# Tuning a minibinder against a YlxP-like protein

The target is a YlxP-like protein from Bhargavaea, or possibly one domain of it: MIVAAECEFFLYDTHSLKEKRAILQRMLTRARQQFNVSIAETDHQDLWQRAGITLAAASSSGTVAEREIDRVLNFLMSHSGWEMTSSKKYHL

The starting design is an 85-residue minibinder: DSVERRLRRALERIVELARRFGVRLDLEAMSDIRGAVVGLKHVVKRVTKDERVKRSMAEKFRRARSEEDVLEAAREVIAILEAEQ

A model of the two together, with the target as the first chain:
């Protein structure tokens, strides 16, 4: 069973793509290390104040997969340098 | 002038005015309704401490669904920026 999410963030205080990419690399690497998910930037790659992120979890239980997705979303939202502006979950 | 062109010009003005408050904006991040709303919210949060203004603008941002709604909000943000300088 697969649960996925697409989410968007607005980055308040970045001034370049280099600064944005450093934040994303740190956050996505930590998410991959701490959680059982696949995660990547999938939209707005050319914009320094916006990021689109997709993540997915697989489990024998849809409830377990969704819980892992929620834990990653909460982790991403804990970073004070950006705000989640939208999210959508998919149960596949 | 279309609503889209008027909105673009309003956002360009906001990017210019916001620099005076140390707020840098990526105009292209604000090219759709969602990006514009979020960028405008950021400006209001950074440039005023008046809670009545913040609540009024927060409601306007929450209700915004069209380019016309965003243009109205952008014009109010311009007024806020001009009043605060």
């Amino acid at each position: 069973m697969i649960v996925a999410a697409e989410c968007e963030f607005f980055l308040y205080d970045t001034h370049s793509l280099k600064e944005k990419r450093a934040i994303l690399q740190r956050m996505l690497t930590r998410a991959r290390q701490q959680f059982n998910v696949s995660i990547a930037e999938t939209d707005h790659q050319d914009l320094w104040q916006r990021a689109g992120i997709t993540l997915a979890a697989a489990s024998s239980s849809g409830t377990v997969a969704e819980r892992e997705i929620d834990r990653v979303l909460n982790f991403l939202m804990s970073h004070s340098g950006w705000e989640m502006t939208s999210s959508k979950k998919y149960h596949l | 002038d279309s609503v889209e062109r008027r909105l673009r010009r309003a956002l360009e003005r906001i990017v210019e005015l916001a620099r005076r408050f140390g707020v840098r904006l990526d105009l292209e991040a604000m090219s759709d309704i969602r990006g514009a709303v979020v960028g405008l919210k950021h400006v209001v949060k950074r440039v005023t401490k008046d809670e009545r203004v913040k609540r009024s603008m927060a409601e306007k941002f929450r209700r915004a669904r069209s380019e016309e709604d965003v243009l109205e909000a952008a014009r109010e943000v311009i007024a806020i920026l001009e009043a605060e300088q």

The site spans the target's strand residues E8, F10, R50, E83, T85 and S86, and its loop residues Y12, D13, H15 and D46 to Q49. The binder meets it with helices 2 and 3 and nearby loops. Every structure and binding effect here is computed, not measured.

Each variant is built on the best design so far, called the reference. Mutations are always in the binder.

## 1. What do serine, threonine and methionine do around helix 2?

The mutations are R to S at position 24, D to T at 26 and E to M at 28. R24 rests against the target's H15, D26 hydrogen-bonds to W48, and E28 grazes L47.

The variant comes out behind in the prediction. M28 settles against L47 and other residues reach F10, but the H15 and W48 contacts disappear, which may outweigh those gains.

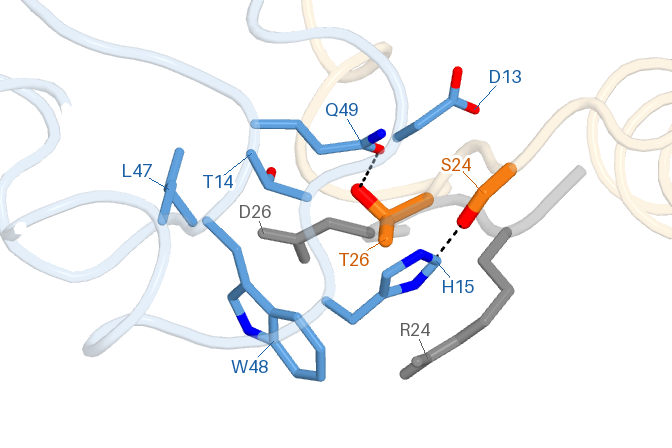
D26T and R24S near the target's H15, W48 and Q49, with old side chains gray, new ones orange and target residues blue. Dashes in these pictures mark polar contacts in a single prediction; only those that persist from model to model count as bonds in the text.

## 2. How do smaller side chains fare at 25 and 34?

This variant changes L to V at position 25 and R to N at 34. L25 skims the target's W48 and Q49, while R34 lies against S86.

The modelled interaction gets weaker. N34 hydrogen-bonds to T85, but the binder's D26 loses its bond to the W48 backbone, perhaps because its smaller neighbor lets the loop shift.

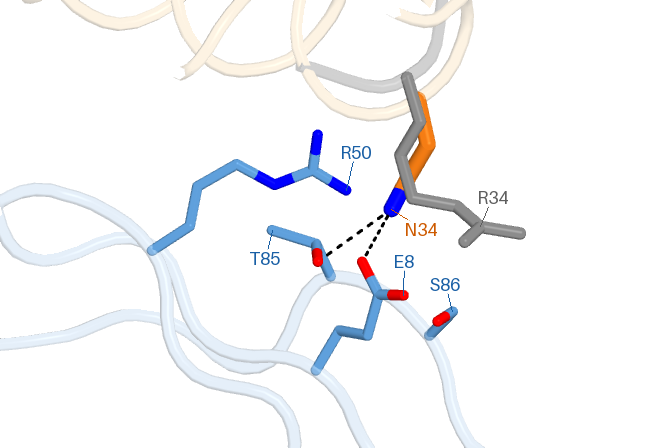
R34N beside the target's T85 and S86.

## 3. What follows from glutamine, glycine and proline together?

Here the mutations are R to Q at position 24, E to G at 28 and G to P at 39. R24 touches the target's H15, while E28 and G39 only brush L47 and F10, respectively.

The variant scores below the reference, with no reliable placement on the target. Glycine loosens helices and proline interrupts them, so the binder's shape may suffer.

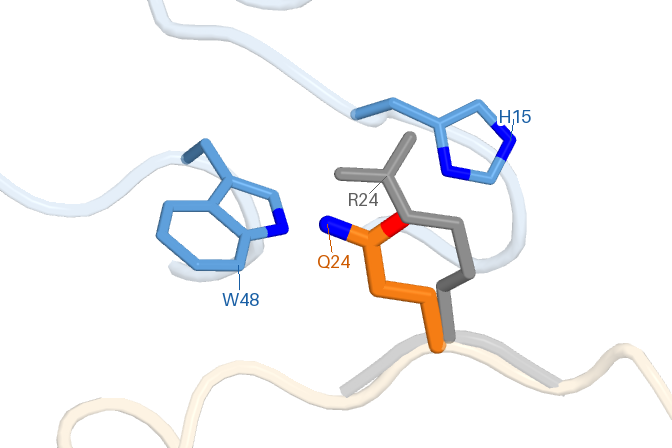
R24Q with the target's H15 and W48.

## 4. What happens when both partners of R50 change?

The variant takes A to G at position 29 and D to N at 32. A29 nestles against the target's Q49 and R50, bonding to R50 through its backbone, and D32 forms a salt bridge with R50.

Predicted binding is greatly diminished, and the complex becomes uncertain. Losing either the methyl group or the negative charge could loosen the hold on R50.

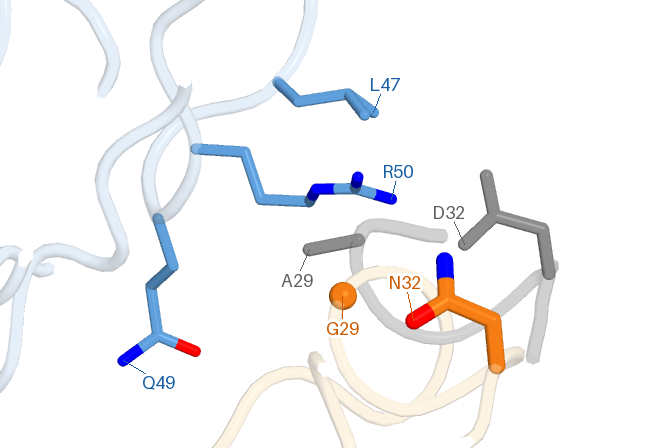
A29G and D32N near the target's Q49 and R50.

## 5. How do aromatic rings suit this site?

Three arrive at once: D to F at position 26, D to F at 32 and R to W at 34. The old residues contact the target's W48 and Q49, R50, and S86, respectively.

This variant falls far behind in the prediction and has no dependable binding arrangement. Phenylalanine can replace neither aspartate's polar bonds, and the added bulk may be hard to fit.

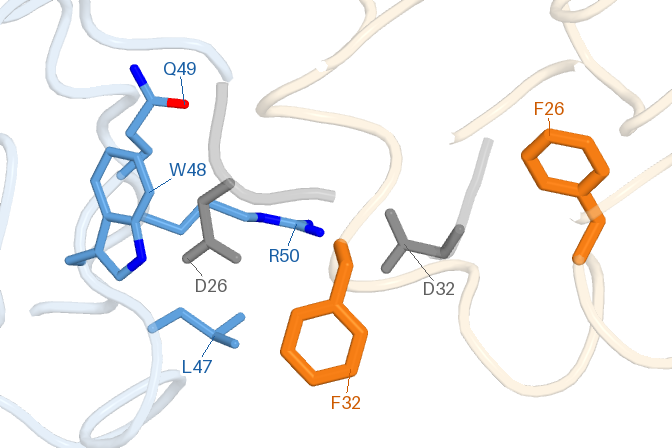
D26F and D32F, laid onto the earlier design's pose, near the target's W48, Q49 and R50.

## 6. What do tyrosine and glutamine do in helix 3?

The mutations are R to Y at position 34 and G to Q at 35. R34 leans on the target's S86, and G35 hardly reaches F10 and R50.

The prediction is about level, so the starting design remains the reference. Q35 touches F10, R50 and T85 and hydrogen-bonds to E8 and T85, while Y34 gives up S86. Gains and losses may cancel.

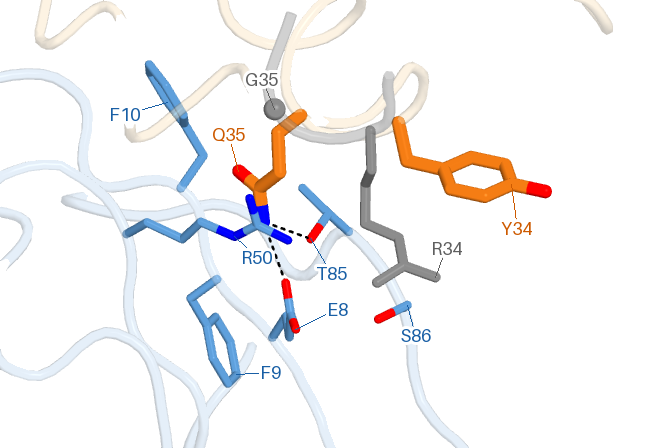
G35Q and R34Y among the target's E8, F10, R50, T85 and S86.

## 7. What comes of two larger hydrophobics and an amide?

This variant has A to I at position 29, G to L at 39 and K to N at 41. A29 sits against the target's Q49 and R50, G39 grazes F10, and K41 pairs with E83.

It scores far below the reference, and its position on the target is unclear. Crowding at 29 or 39 is plausible, as is the cost of removing K41's charge.

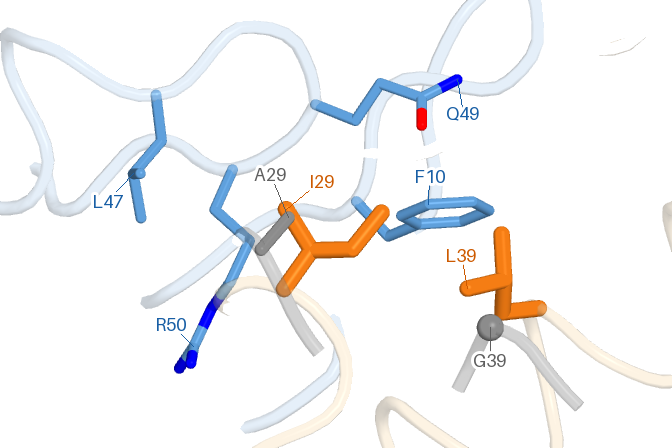
A29I and G39L near the target's F10, Q49 and R50.

## 8. Can asparagine stand in for histidine?

The only mutation is H to N at position 42. H42 lies against the target's Y12 and hydrogen-bonds to its backbone.

The modelled interaction gets much weaker, with no trustworthy complex. Asparagine can also form hydrogen bonds, so histidine's reach and flat ring are probably what suit Y12.

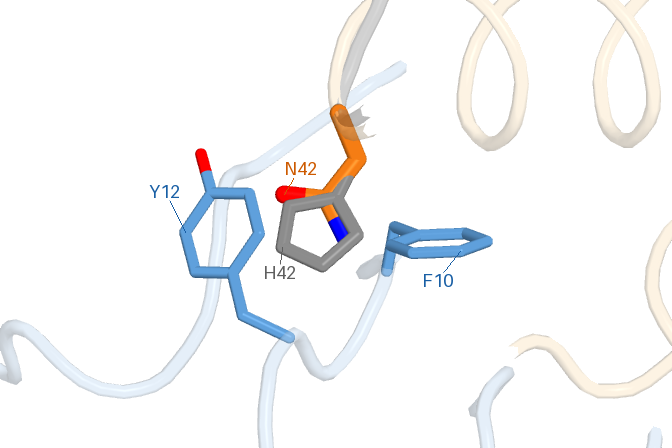
H42N, laid onto the earlier design's pose, with the target's F10 and Y12.

## 9. What does valine do at 35?

This variant changes just G to V at position 35, where glycine makes only glancing contact with the target's F10 and R50.

The mutation is predicted to boost binding, and the variant becomes the reference. V35 fits against F10, R50 and T85, although the binder's R34 leaves S86. A compact hydrophobic group likely fills empty space beside the F10 ring.

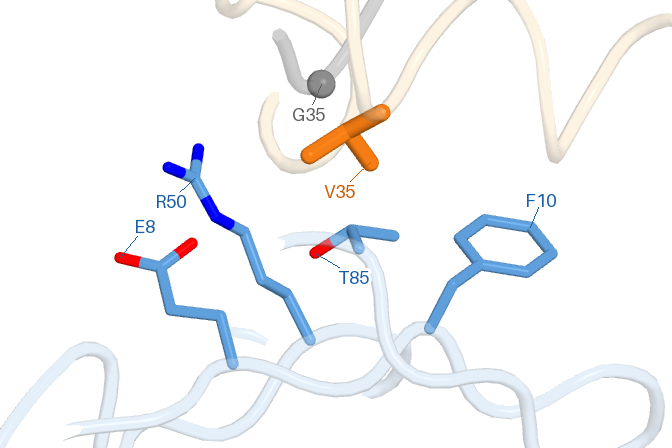
G35V with the target's F10, R50 and T85.

## 10. Does the length of the acid at 32 matter?

The mutation is D to E at position 32, the salt-bridge partner of the target's R50.

The variant comes out behind in the prediction. E32 keeps the bridge but approaches the negative E8, and the binder's R34 now pairs with E8 close to the positive R50. D26 also loses its bonds to the W48 and Q49 backbones. Repulsion and that looser loop may both contribute.

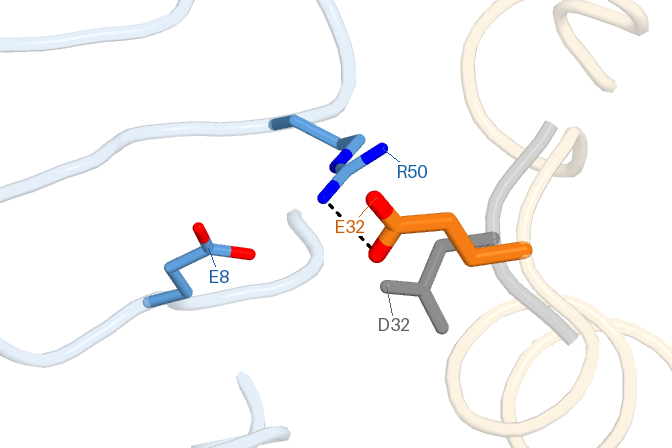
D32E with the target's E8 and R50.

## 11. What about a charge on helix 5?

Here the change is A to E at position 79, which has no lasting contact with the target.

Predicted binding is essentially unchanged, and the reference stays. E79 makes no steady contact either, which probably explains the indifference.

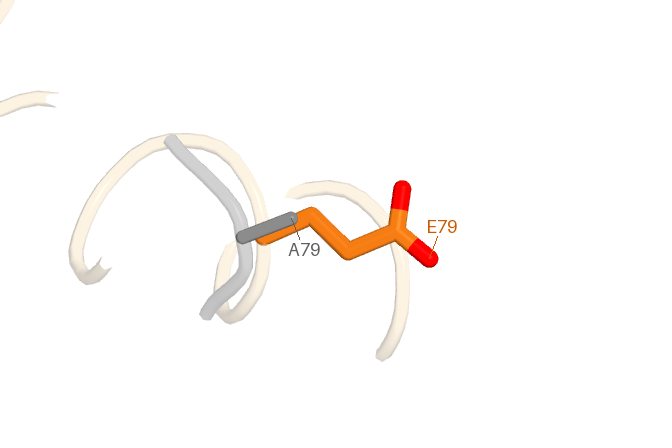
A79E, with no target residue close enough to draw.

## 12. How do two longer acids and a histidine combine?

The mutations are F to H at position 21, D to E at 26 and D to E at 32. F21 has no steady target contact, D26 bonds to the target's W48 and Q49 backbones, and D32 pairs with R50.

The variant scores above the reference and replaces it, carrying all three forward. E26 keeps those backbone bonds, adds a hydrogen bond to W48 and reaches L47. E32 bridges to R50, while H21 stays off the interface. Since E32 alone scored below the same reference, E26's reach is a plausible explanation, though it is not isolated.

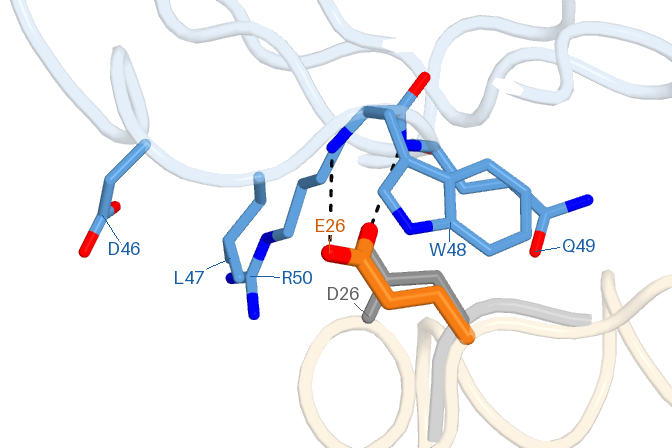
D26E beside the target's L47, W48 and Q49.

## 13. What happens when three arginines are replaced?

The variant takes R to Q at position 24, R to K at 34 and R to A at 46. R24 touches the target's H15, R34 contacts E8, T85 and S86, and R46 pairs with D13.

The modelled interaction gets weaker. Q24 preserves its contacts, but the salt bridges to E8 and D13 vanish, as does the bond from the binder's H42 to Y12. These losses are the likely cost.

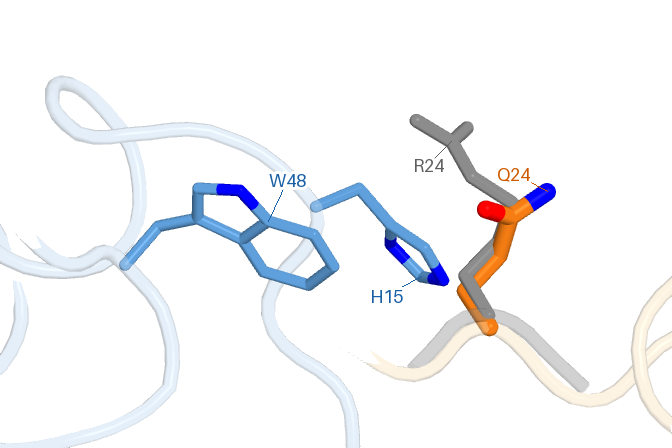
R24Q with the target's H15 and W48.

## 14. How does phenylalanine alone fare at 26?

The mutation is E to F at position 26. E26 touches the target's L47 and W48 and hydrogen-bonds to W48 and Q49.

This is predicted to diminish binding sharply, leaving no well-defined complex. Despite its exposed leucine and tryptophan, this target loop seems to need a partner for its backbone polar groups.

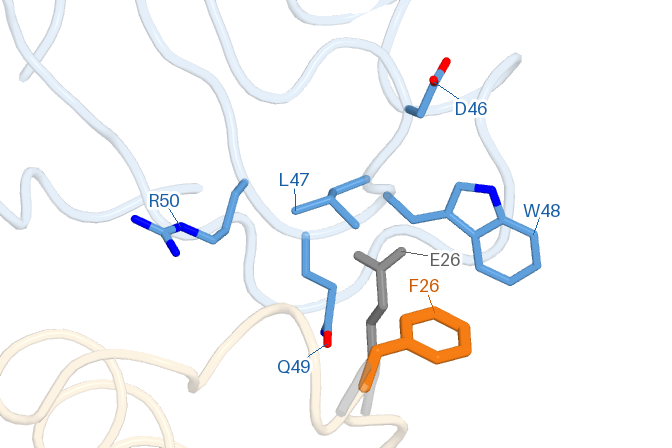
E26F near the target's L47, W48 and Q49.

## 15. What do an amide, a charge reversal and a proline do?

The mutations are E to Q at position 26, E to R at 32 and V to P at 38. E26 grips the target's W48 loop, E32 pairs with R50, and V38 covers F10, E83 and T85.

The variant lands far behind in the prediction. Q26 keeps most contacts and P38 touches the same residues, but R32 puts positive charge beside R50. That repulsion is a likely cause, and proline may also strain helix 3.

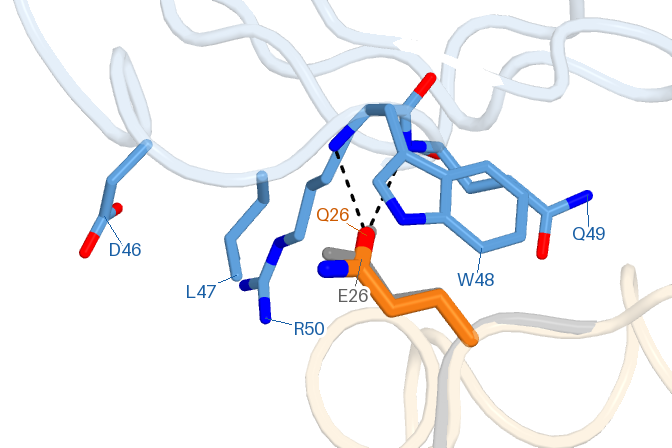
E26Q near the target's L47, W48 and Q49.

## 16. Do other changes alter phenylalanine's effect?

This variant combines E to F at position 26, E to A at 28 and R to H at 46. E26 bonds to the target's W48 and Q49, E28 skims L47, and R46 pairs with D13.

It scores far below the reference, with no convincing docked structure. F26 had a similar effect alone, so little can be learned about the other two.

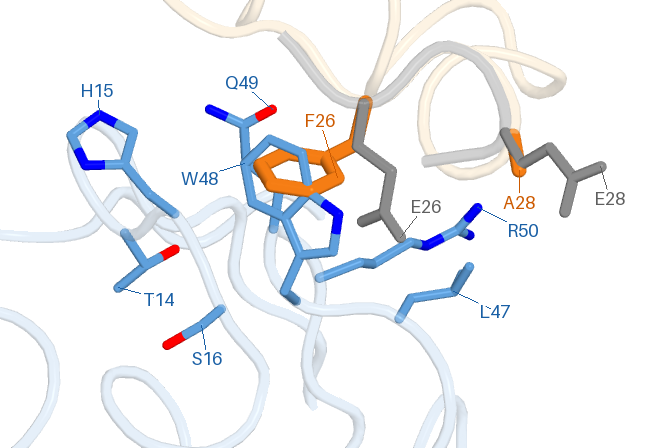
E26F and E28A, laid onto the earlier design's pose, near the target's L47, W48 and Q49.

## 17. What if both valines facing F10 change?

The mutations are E to D at position 28, V to I at 35 and V to N at 38. E28 brushes the target's L47, both valines touch F10 and T85, and V38 also meets E83.

The modelled interaction gets much weaker, and the binder's placement is doubtful. N38 brings a polar group to a hydrophobic contact and I35 may crowd it, but their effects cannot be separated from D28's.

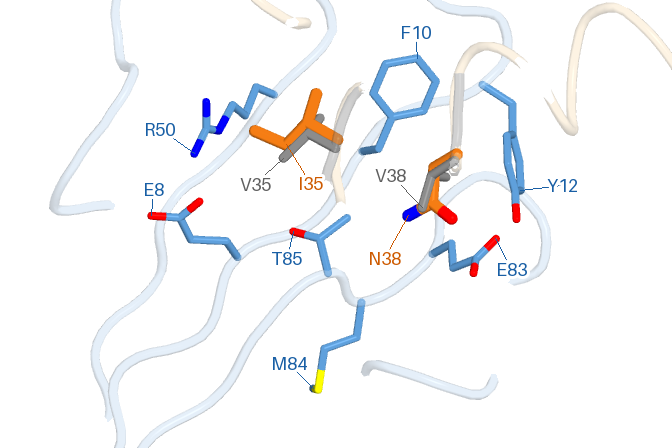
V38N and V35I, laid onto the earlier design's pose, near the target's F10, E83 and T85.

## 18. What do proline and arginine bring to helix 3?

The variant has I to P at position 33 and K to R at 41. I33 has no steady target contact, and K41 forms a salt bridge with the target's E83.

It comes out ahead in the prediction and becomes the reference, keeping both mutations. R41 retains the bridge and P33 stays off the target, while R34 leaves S86 and V35 leaves T85. These contacts do not explain the gain. Proline may steady the start of the helix, or arginine may pair better with E83.

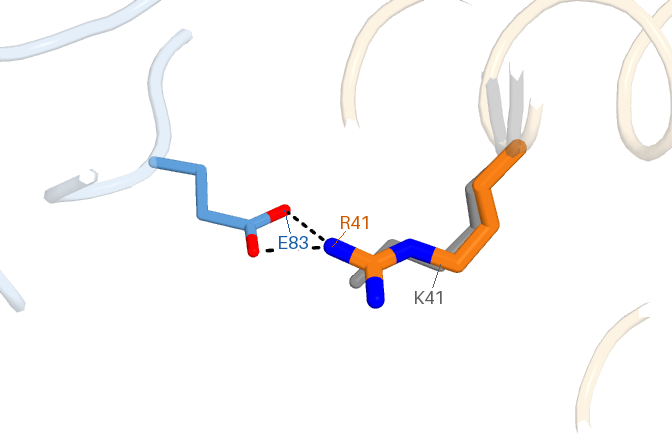
K41R with the target's E83.

## 19. How do aliphatic side chains suit the W48 loop?

The mutations are R to Q at position 24, E to L at 26 and E to I at 28. R24 bonds to the target's H15 backbone, E26 bonds to W48 and Q49, and E28 grazes L47.

Predicted binding is strongly diminished. Q24 still touches H15 and L26 touches W48, but the side-chain hydrogen bonds at both positions are gone, and the binder's R34 loses E8. Hydrophobic contact apparently cannot make up for them.

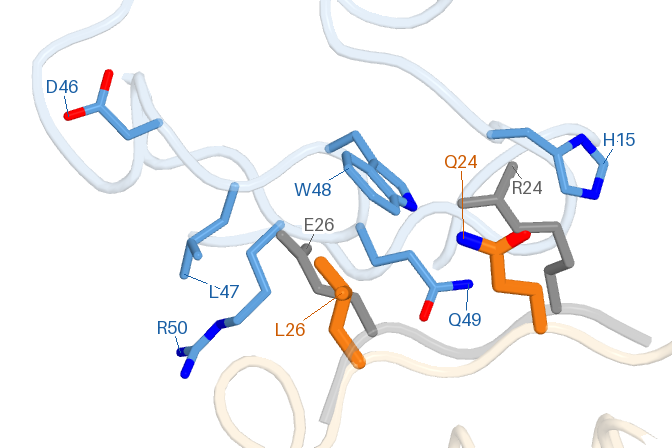
E26L and R24Q near the target's H15, W48 and Q49.

## What this target wants from a binder

The best design is variant 18, which carries F21H, D26E, D32E, I33P, G35V and K41R. It scores far above the start and has a confidently predicted interface: DSVERRLRRALERIVELARRHGVRLELEAMSEPRVAVVGLRHVVKRVTKDERVKRSMAEKFRRARSEEDVLEAAREVIAILEAEQ

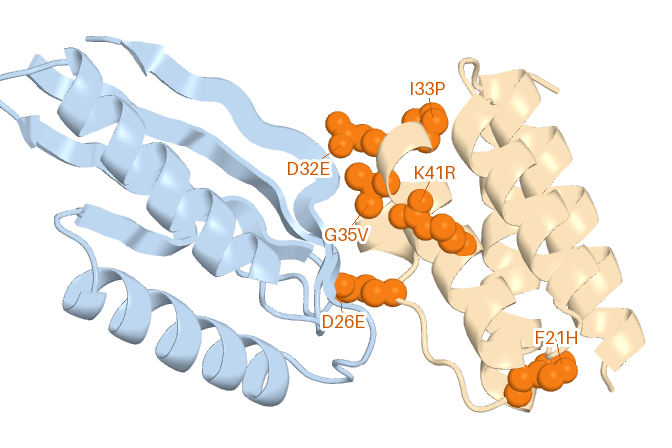
The final complex, with the target pale blue, the binder pale orange and side chains that differ from the start as orange spheres.

The predictions favor compact hydrophobic side chains against the target's F10, supplied by the binder's V35 and V38. On either side they favor polar anchors: an acid at 26 for the W48 and Q49 backbones, and histidine at 42 for Y12. Single mutations back the choices at 26, 35 and 42.

Less directly, they favor a small alanine at 29, an acid at 32 facing the target's R50, and arginines at 24, 34, 41 and 46 for H15, E8, E83 and D13. Glutamate at 32 is carried along only in combination and has no demonstrated advantage over aspartate.

They disfavor phenylalanine at 26 and asparagine at 42. Variants with several mutations also caution against leucine at 26, positive charge beside R50, a polar residue at 38 and proline in the middle of helix 3.